# Fitting a minibinder to a HicB-like antitoxin

The surface our binder covers has two neighbouring parts: a strand with the loop leading into it, and a helix that runs from acidic residues to greasy ones before ending in another loop. It belongs to a HicB-like antitoxin domain-containing protein from Candidatus Dependentiae, and the binder is a helical miniprotein of 90 residues.

Target sequence: MKNKNLKYYLDLPWTYILQEDIDNKGKKIYILSVNELPGVKTDAYSREEAFEEIKDALRAAIELYIKMGDRIPEPKKMSAKKFKGNITYRTTQERHNQLADEAKKRKIPINKLIDEIIGNALSTSNYHNIKRK

Starting binder: NEAEERIQAALEKMREEIRELKEERKKDKKYSEKEKKRFDRYADWGEEAIDKYAKDKSDKEAKADLRGALYAFAAKGGSDKLAEYFRGLR

In silico complex, binder last:
Amino acid sequence: MKNKNLKYYLDLPWTYILQEDIDNKGKKIYILSVNELPGVKTDAYSREEAFEEIKDALRAAIELYIKMGDRIPEPKKMSAKKFKGNITYRTTQERHNQLADEAKKRKIPINKLIDEIIGNALSTSNYHNIKRK
Amino acid sequence: NEAEERIQAALEKMREEIRELKEERKKDKKYSEKEKKRFDRYADWGEEAIDKYAKDKSDKEAKADLRGALYAFAAKGGSDKLAEYFRGLR
């Protein structure tokens, strides 16, 4: 038996996208949409009002989805535990030796060295892309 | 061809229903001007989604956007017809 009613769907971890824009009178406006249900969106002149309105629009859309018997795309739960930080790194013997030698030179574990190298590369990725383009 | 004619007819019925609901809401004294303006915004987004999908009927993202816009609008206007017309796109 399926227990997917309105409450079930409203309690899902929907992804909201907030955009700031300027309306046709030059006034700042907030546009809020639901990532998993394209087309469900609203606007308002405050973030708080936009979130109130989008929840009403979402409820309204879901009620009709249910009434029509349509499949509702569900947001994937963002699990802080989906990736536990354990990575299997497979590489050549030569690269493995290079990493081991460098870790020994720095007097740190090889996994910490790998993490430092990757962390530095990720921290500079936007800078690198900007400079190279 | 027959599929394209069926889709175009469904899109036109959607436009007609949205416009009828807007006119009905204009005359309904139980709604405030703020509520009527909000309703018009959802209606406008519905028509925009129709226009985008009409330009490329193979665009799955535009079709999904259309469903979301129609369903959010239809629930505020109380019209199941829009959902039925959307089924005609299949």

Every structure and outcome here is computed, with no experiment behind it. Each round mutates the baseline, meaning the best design so far.

1. What should p.Arg87Leu do to binding strength? The binder's Arg87, in helix 4, rests against target Met68 and hydrogen-bonds to its backbone. Probably nothing, says the prediction, so the baseline stays. Leucine loses the hydrogen bond but touches target Met68 and Asp70, while binder Arg67 gains a salt bridge to Asp70. These changes may offset one another.

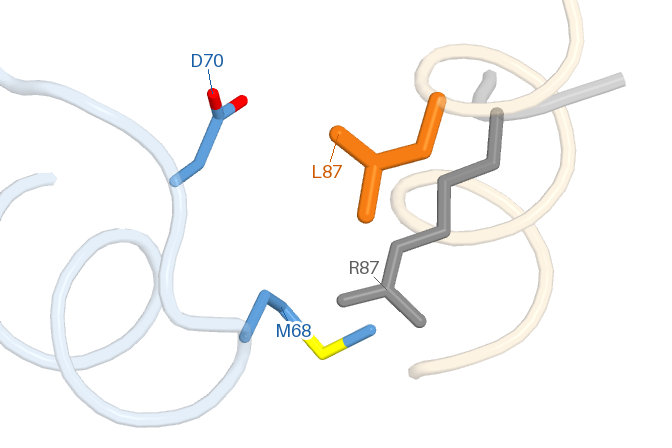
The p.Arg87Leu site beside target Met68 and Asp70, with the old side chain gray, the new one orange and target residues blue. Throughout, dashed lines are the polar contacts of just the one model drawn; the text goes by what most predictions agree on, which may be fewer bonds.

2. Would ordering p.Arg67Ser give us a better binder? Arg67, in the binder's helix 3, lies against target Tyr65. No, a worse one is predicted. Serine hydrogen-bonds to that tyrosine, but its short side chain probably cannot replace arginine's long contact surface. Binder Tyr42 also loses touch with target Ala57.

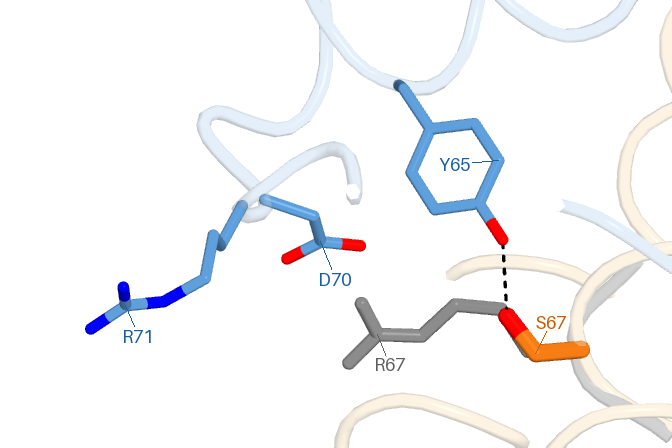
The p.Arg67Ser site with target Tyr65, Asp70 and Arg71.

3. Is combining p.Asp65Thr, p.Gly68Leu and p.Ala83Ile an improvement or a regression? Binder Asp65 touches target Pro38; Gly68, also in helix 3, grazes target Gly39, Val40 and Tyr65; and Ala83, in helix 4, meets target Leu64 and Met68. A large predicted regression, with no reliable docking. Leucine may not fit where glycine lies close to the target, though any of the mutations could contribute.

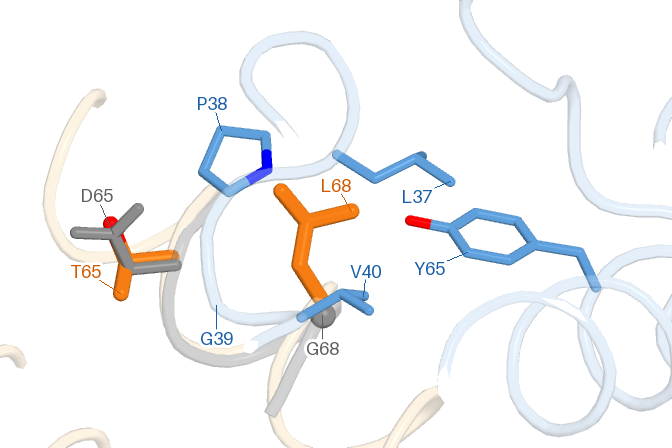
The p.Gly68Leu and p.Asp65Thr sites, overlaid on the baseline pose, with target Leu37 through Val40 and Tyr65.

4. Where does a variant with p.Asp65Phe, p.Arg67Tyr and p.Gly68Gln rank? These helix 3 positions face target Pro38, Tyr65 and the Gly39 region, respectively. Far below the baseline in predicted binding, without a trustworthy pose. Crowding is plausible, since Gly68 again gains a side chain and its neighbours become aromatic.

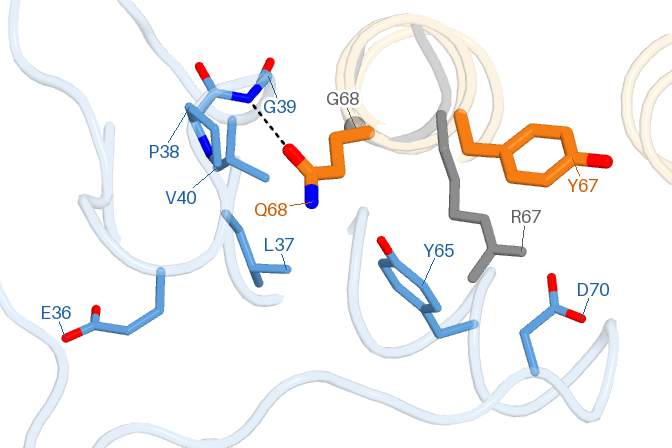
The p.Gly68Gln and p.Arg67Tyr sites with target Glu36 through Val40, Tyr65 and Asp70.

5. What would you expect from p.Tyr42Asp with p.Tyr71Met? Binder Tyr42, in helix 2, hydrogen-bonds to target Thr42 and touches Ala57. Tyr71, in helix 3, covers target Ala61, Leu64 and Tyr65 and hydrogen-bonds to Asp70. Much weaker binding is predicted, and the complex cannot be placed with confidence. Losing both rings probably removes important packing, and aspartate brings negative charge toward an acidic surface.

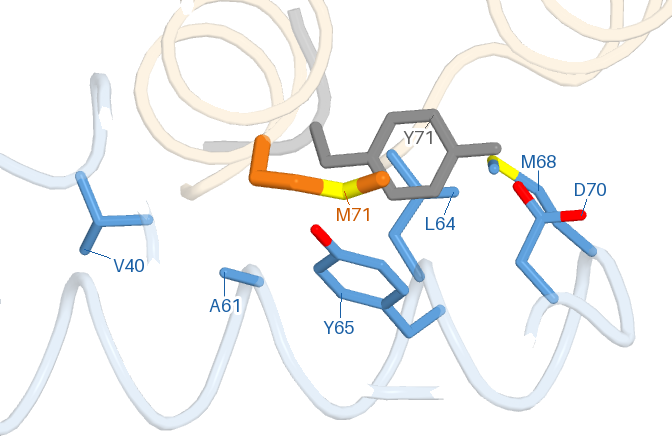
The p.Tyr71Met site with target Val40, Ala61, Leu64, Tyr65, Met68 and Asp70.

6. Would p.Tyr42Arg with p.Trp45Lys make a better binder? Tyr42 bridges target Thr42 and Ala57, while Trp45, further along helix 2, lies across target Lys41, Thr42 and Asp43. No, the pair is predicted to bind worse. Arg42 forms a salt bridge with target Asp56 and Lys45 with Asp43, but binder Arg38 loses its bonds to Thr42 and Asp43. The new charges apparently do not repay the lost rings and disrupted network.

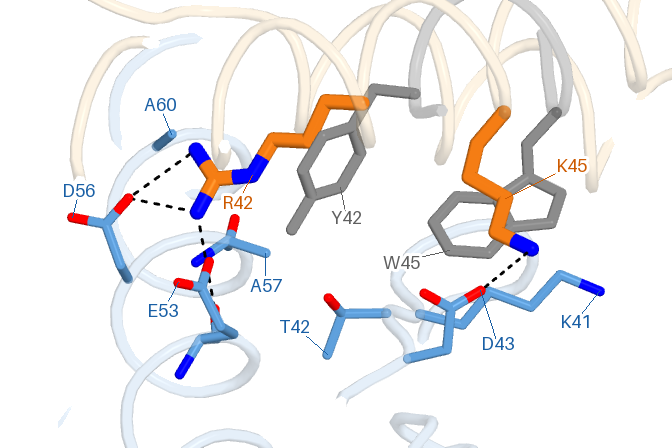
The p.Tyr42Arg and p.Trp45Lys sites with target Lys41, Thr42, Asp43, Glu53, Asp56, Ala57 and Ala60.

7. Is p.Asp65Glu with p.Ala83Gly a step forward or back? Binder Asp65 touches target Pro38, and Ala83 sits against target Leu64 and Met68. A predicted step forward, and both mutations enter the baseline. Glu65 still meets Pro38, while Gly83 only brushes Met68. The contacts do not explain the gain, and neither mutation can be credited alone.

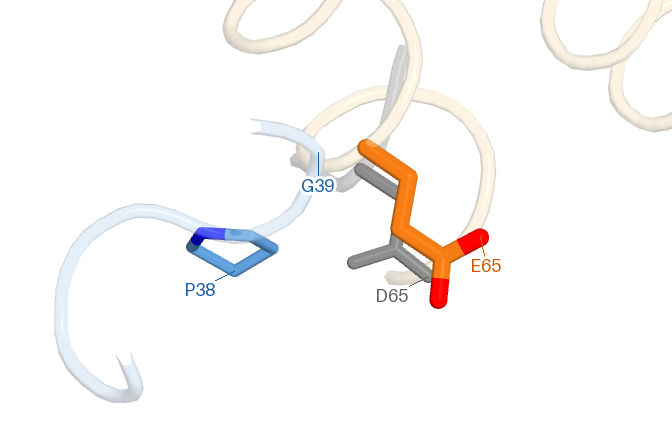
The p.Asp65Glu site with target Pro38 and Gly39.

8. How should p.Glu23Ala, p.Arg87Lys and p.Leu89Ile rank together? Binder Glu23 in helix 1 and Leu89 in helix 4 have no lasting target contact; Arg87 touches target Met68 and bonds to its backbone. Above the baseline in predicted binding, so all three are kept. Ala23 and Ile89 remain off the interface, and Lys87 only skims Met68. Binder Arg90 takes over the backbone bond and Tyr71 settles against target Asp70, which may help, although binder Lys76 now nears the like-charged target Arg59.

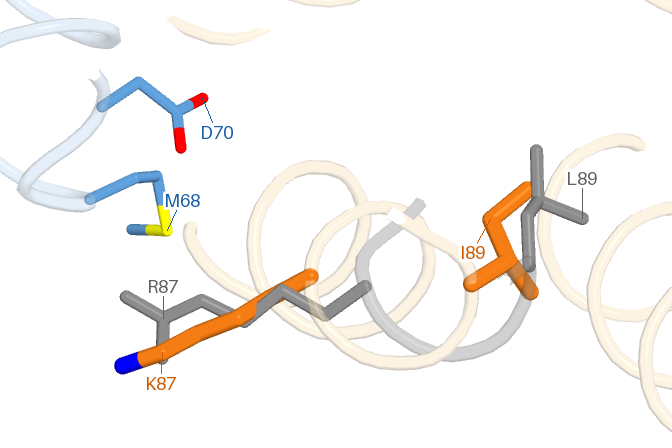
The p.Arg87Lys and p.Leu89Ile sites with target Met68 and Asp70.

9. What might p.Tyr42Arg, p.Ala64Glu and p.Ala75Gln do to binding? Tyr42 meets target Thr42 and Ala57; in helix 3, Ala64 touches target Pro38, and Ala75 touches Ala60 and Leu64. Weaken it, the prediction says. Arg42 pairs with target Asp56, and binder Arg38 again leaves Thr42 and Asp43, this time also for Asp56. Glu64 hardly reaches Pro38 and Gln75 makes no stable contact, suggesting that long polar side chains suit these nonpolar spots poorly.

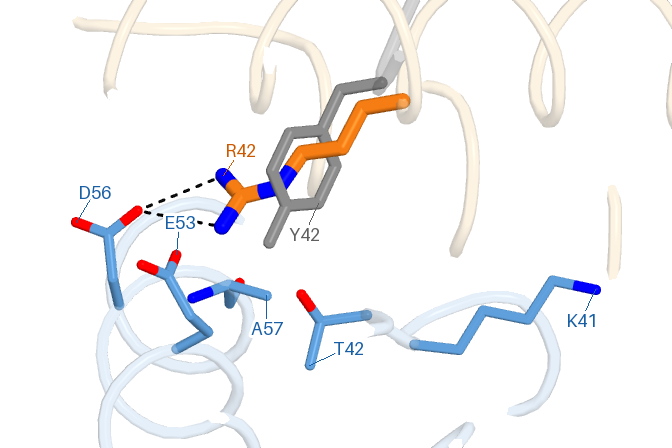
The p.Tyr42Arg site with target Lys41, Thr42, Glu53, Asp56 and Ala57.

10. Would ordering p.Glu47Leu get us a better binder? Glu47, in the binder's helix 2, makes no persistent target contact. No, an equivalent one is predicted, and the baseline stands. Leucine does not engage the target either, which probably explains the tie.

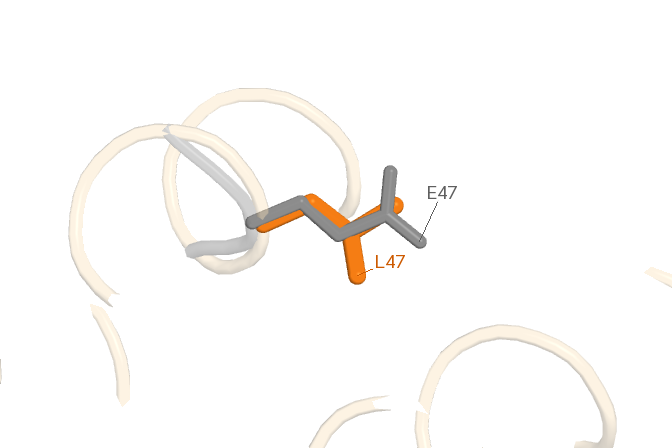
The p.Glu47Leu site, with no target residue near enough to draw.

11. Is p.Ala72Val an improvement or a regression? Ala72, in the binder's helix 3, only just reaches target Ala57, Ala60 and Ala61. A predicted improvement, and it becomes the baseline. Valine nestles against target Val40, Ala57 and Ala61, its extra methyl groups probably filling a hydrophobic hollow. Binder Tyr71 lets go of Ala61, but Ala69 gains a backbone hydrogen bond to target Gly39, and Ala74 meets target Leu64.

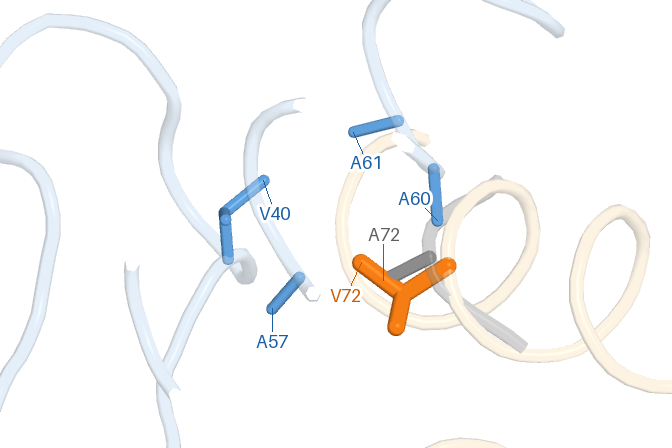
The p.Ala72Val site with target Val40, Ala57, Ala60 and Ala61.

12. Where does p.Lys34Arg rank? Lys34, in the binder's helix 2, forms a salt bridge with target Glu49. Level with the baseline in predicted binding, so lysine stays. Arginine makes the same bridge, suggesting that either positive side chain serves.

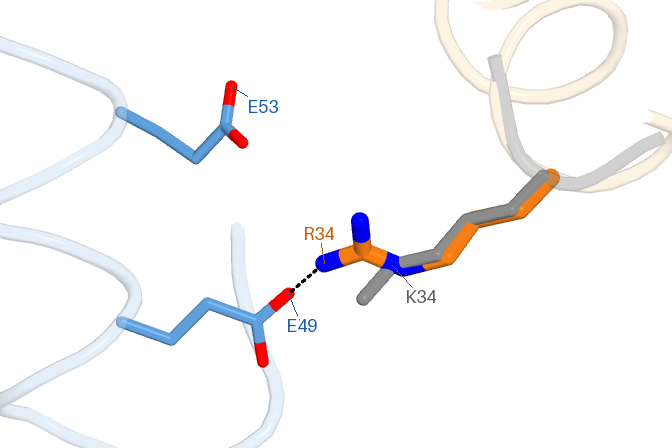
The p.Lys34Arg site with target Glu49 and Glu53.

13. How should p.Arg41Glu, p.Gly68Ser and p.Ala75Arg affect binding strength? Binder Arg41, in helix 2, pairs with target Asp43; Gly68 skirts target Pro38, Gly39 and Val40; and Ala75 contacts target Ala60 and Leu64. They are predicted to weaken it greatly, leaving no dependable pose. Glutamate probably repels Asp43, and the other mutations add bulk in close quarters, but their effects cannot be separated.

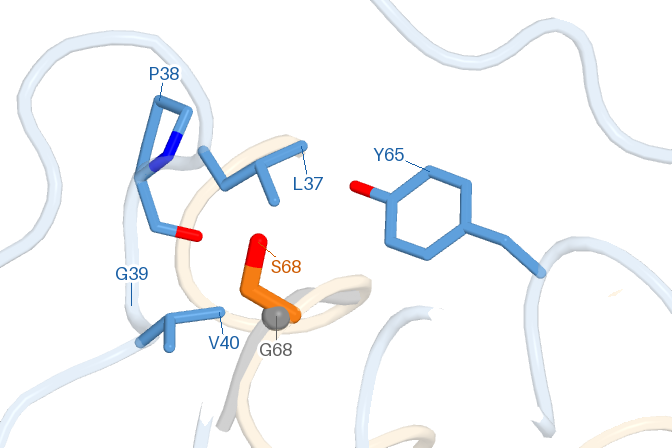
The p.Gly68Ser site, overlaid on the baseline pose, with target Leu37 through Val40 and Tyr65.

14. Would p.Lys76Glu give a better binder? Lys76, in the binder's helix 3, forms a salt bridge with target Asp56. No, a worse one is expected. Glutamate finds no steady partner, and binder Arg38 loses its bonds to target Thr42 and Asp43. Turning an attraction into a repulsion is the likely cause.

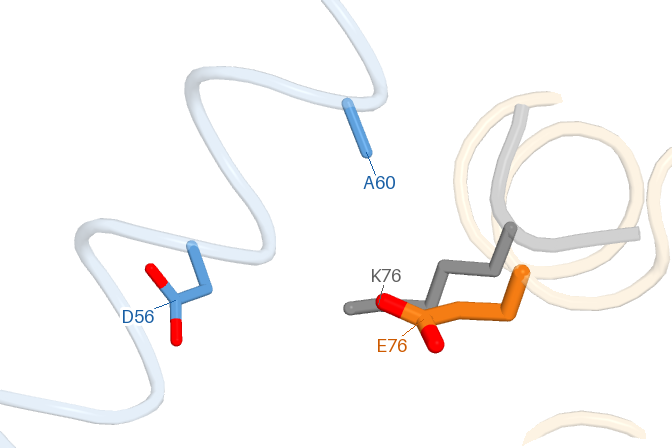
The p.Lys76Glu site with target Asp56 and Ala60.

15. Do p.Ala64Val, p.Lys76Val and p.Arg90Tyr add up to an improvement or a regression? Binder Ala64 touches target Pro38, Lys76 pairs with target Asp56, and the terminal Arg90 bonds to the target's Met68 backbone and Asp70. A large predicted regression. Val64 keeps its contact, but Val76 and Tyr90 hold nothing, and binder Arg67 loses its bridge to Asp70. The missing charge pairs probably account for much of the drop.

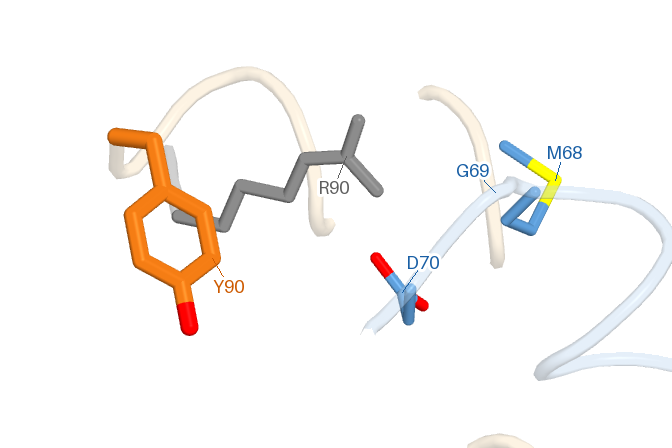
The p.Arg90Tyr site with target Met68, Gly69 and Asp70.

16. How does p.Ala64Ile with p.Lys76Gln rank? Binder Ala64 rests on target Pro38, and Lys76 pairs with target Asp56. Below the baseline in predicted binding. Ile64 still meets Pro38, but Gln76 merely grazes target Ala60, and binder Tyr42 and Val72 lose target Ala57 and Ala61, respectively. The lost salt bridge is again a suspect, though isoleucine's bulk may contribute.

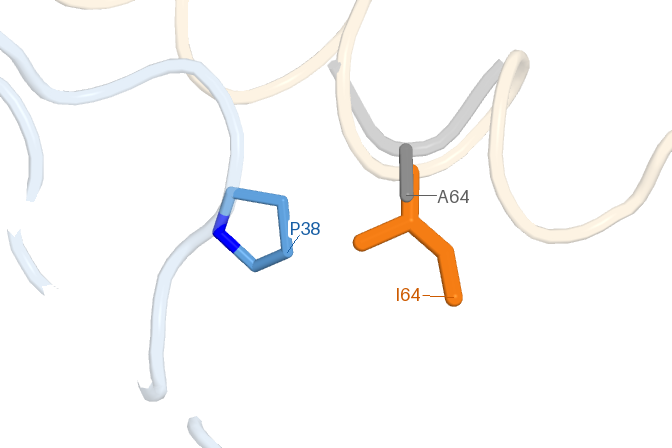
The p.Ala64Ile site with target Pro38.

17. What would you expect p.Arg67Pro with p.Tyr71Leu to do? Binder Arg67 touches target Tyr65 and pairs with Asp70; Tyr71 covers target Leu64, Tyr65, Met68 and Asp70, hydrogen-bonding to the last. Weaken binding sharply, by the prediction. Both replacements keep nonpolar contacts but abandon Asp70, and binder Ala64, Ala74 and Ala75 lose contacts too. Proline may also distort helix 3.

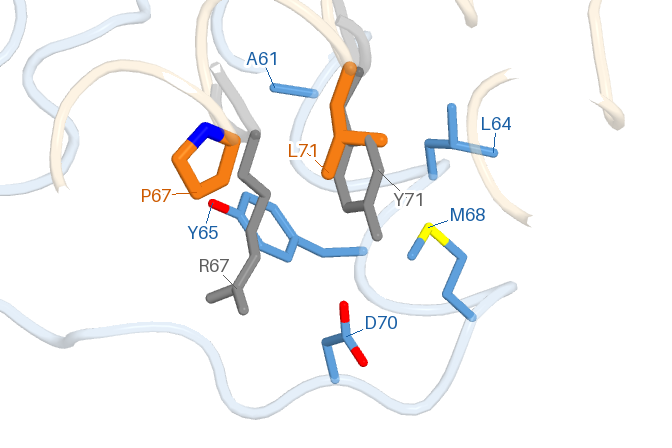
The p.Tyr71Leu and p.Arg67Pro sites with target Ala61, Leu64, Tyr65, Met68 and Asp70.

The best design is the baseline from round 11, carrying p.Glu23Ala, p.Asp65Glu, p.Ala72Val, p.Ala83Gly, p.Arg87Lys and p.Leu89Ile. It is predicted to bind far better than the start, with a confidently modelled interface.

Final binder: NEAEERIQAALEKMREEIRELKAERKKDKKYSEKEKKRFDRYADWGEEAIDKYAKDKSDKEAKAELRGALYVFAAKGGSDKLGEYFKGIR

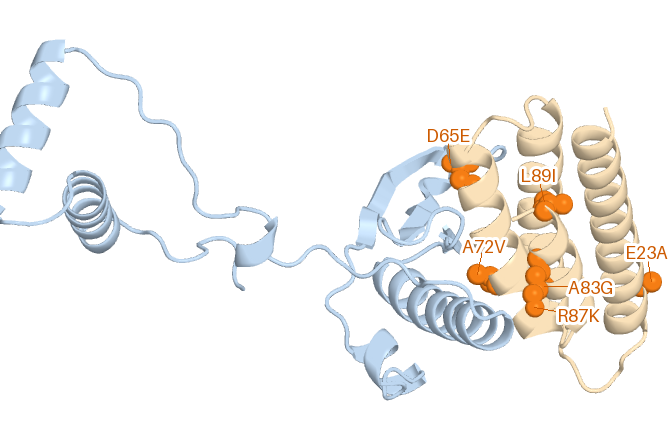
The final complex, with the target pale blue, the binder pale orange and side chains that differ from the start as orange spheres.

So what does this target want? The predictions favor a snug nonpolar centre. Valine at binder position 72 fits among target Val40, Ala57 and Ala61, the only gain traced to a single mutation. Around it, they favor glycine at 68 and alanine at 64 and 75, plus the rings of Tyr42 and Trp45 by the target's strand and Tyr71 over its Leu64, Tyr65 and Met68. Those preferences are less certain, because these positions only changed alongside others.

Around that centre, the predictions favor positive side chains facing the target's acids: lysine or arginine at binder position 34 for Glu49, Arg38 for Asp43 and Glu53, Arg41 for Asp43, Lys76 for Asp56, and Arg67 and Arg90 for Asp70. They argue against removing or reversing those charges, crowding the target's Pro38 to Val40 loop, putting proline in helix 3, or trading aromatic packing for extra salt bridges.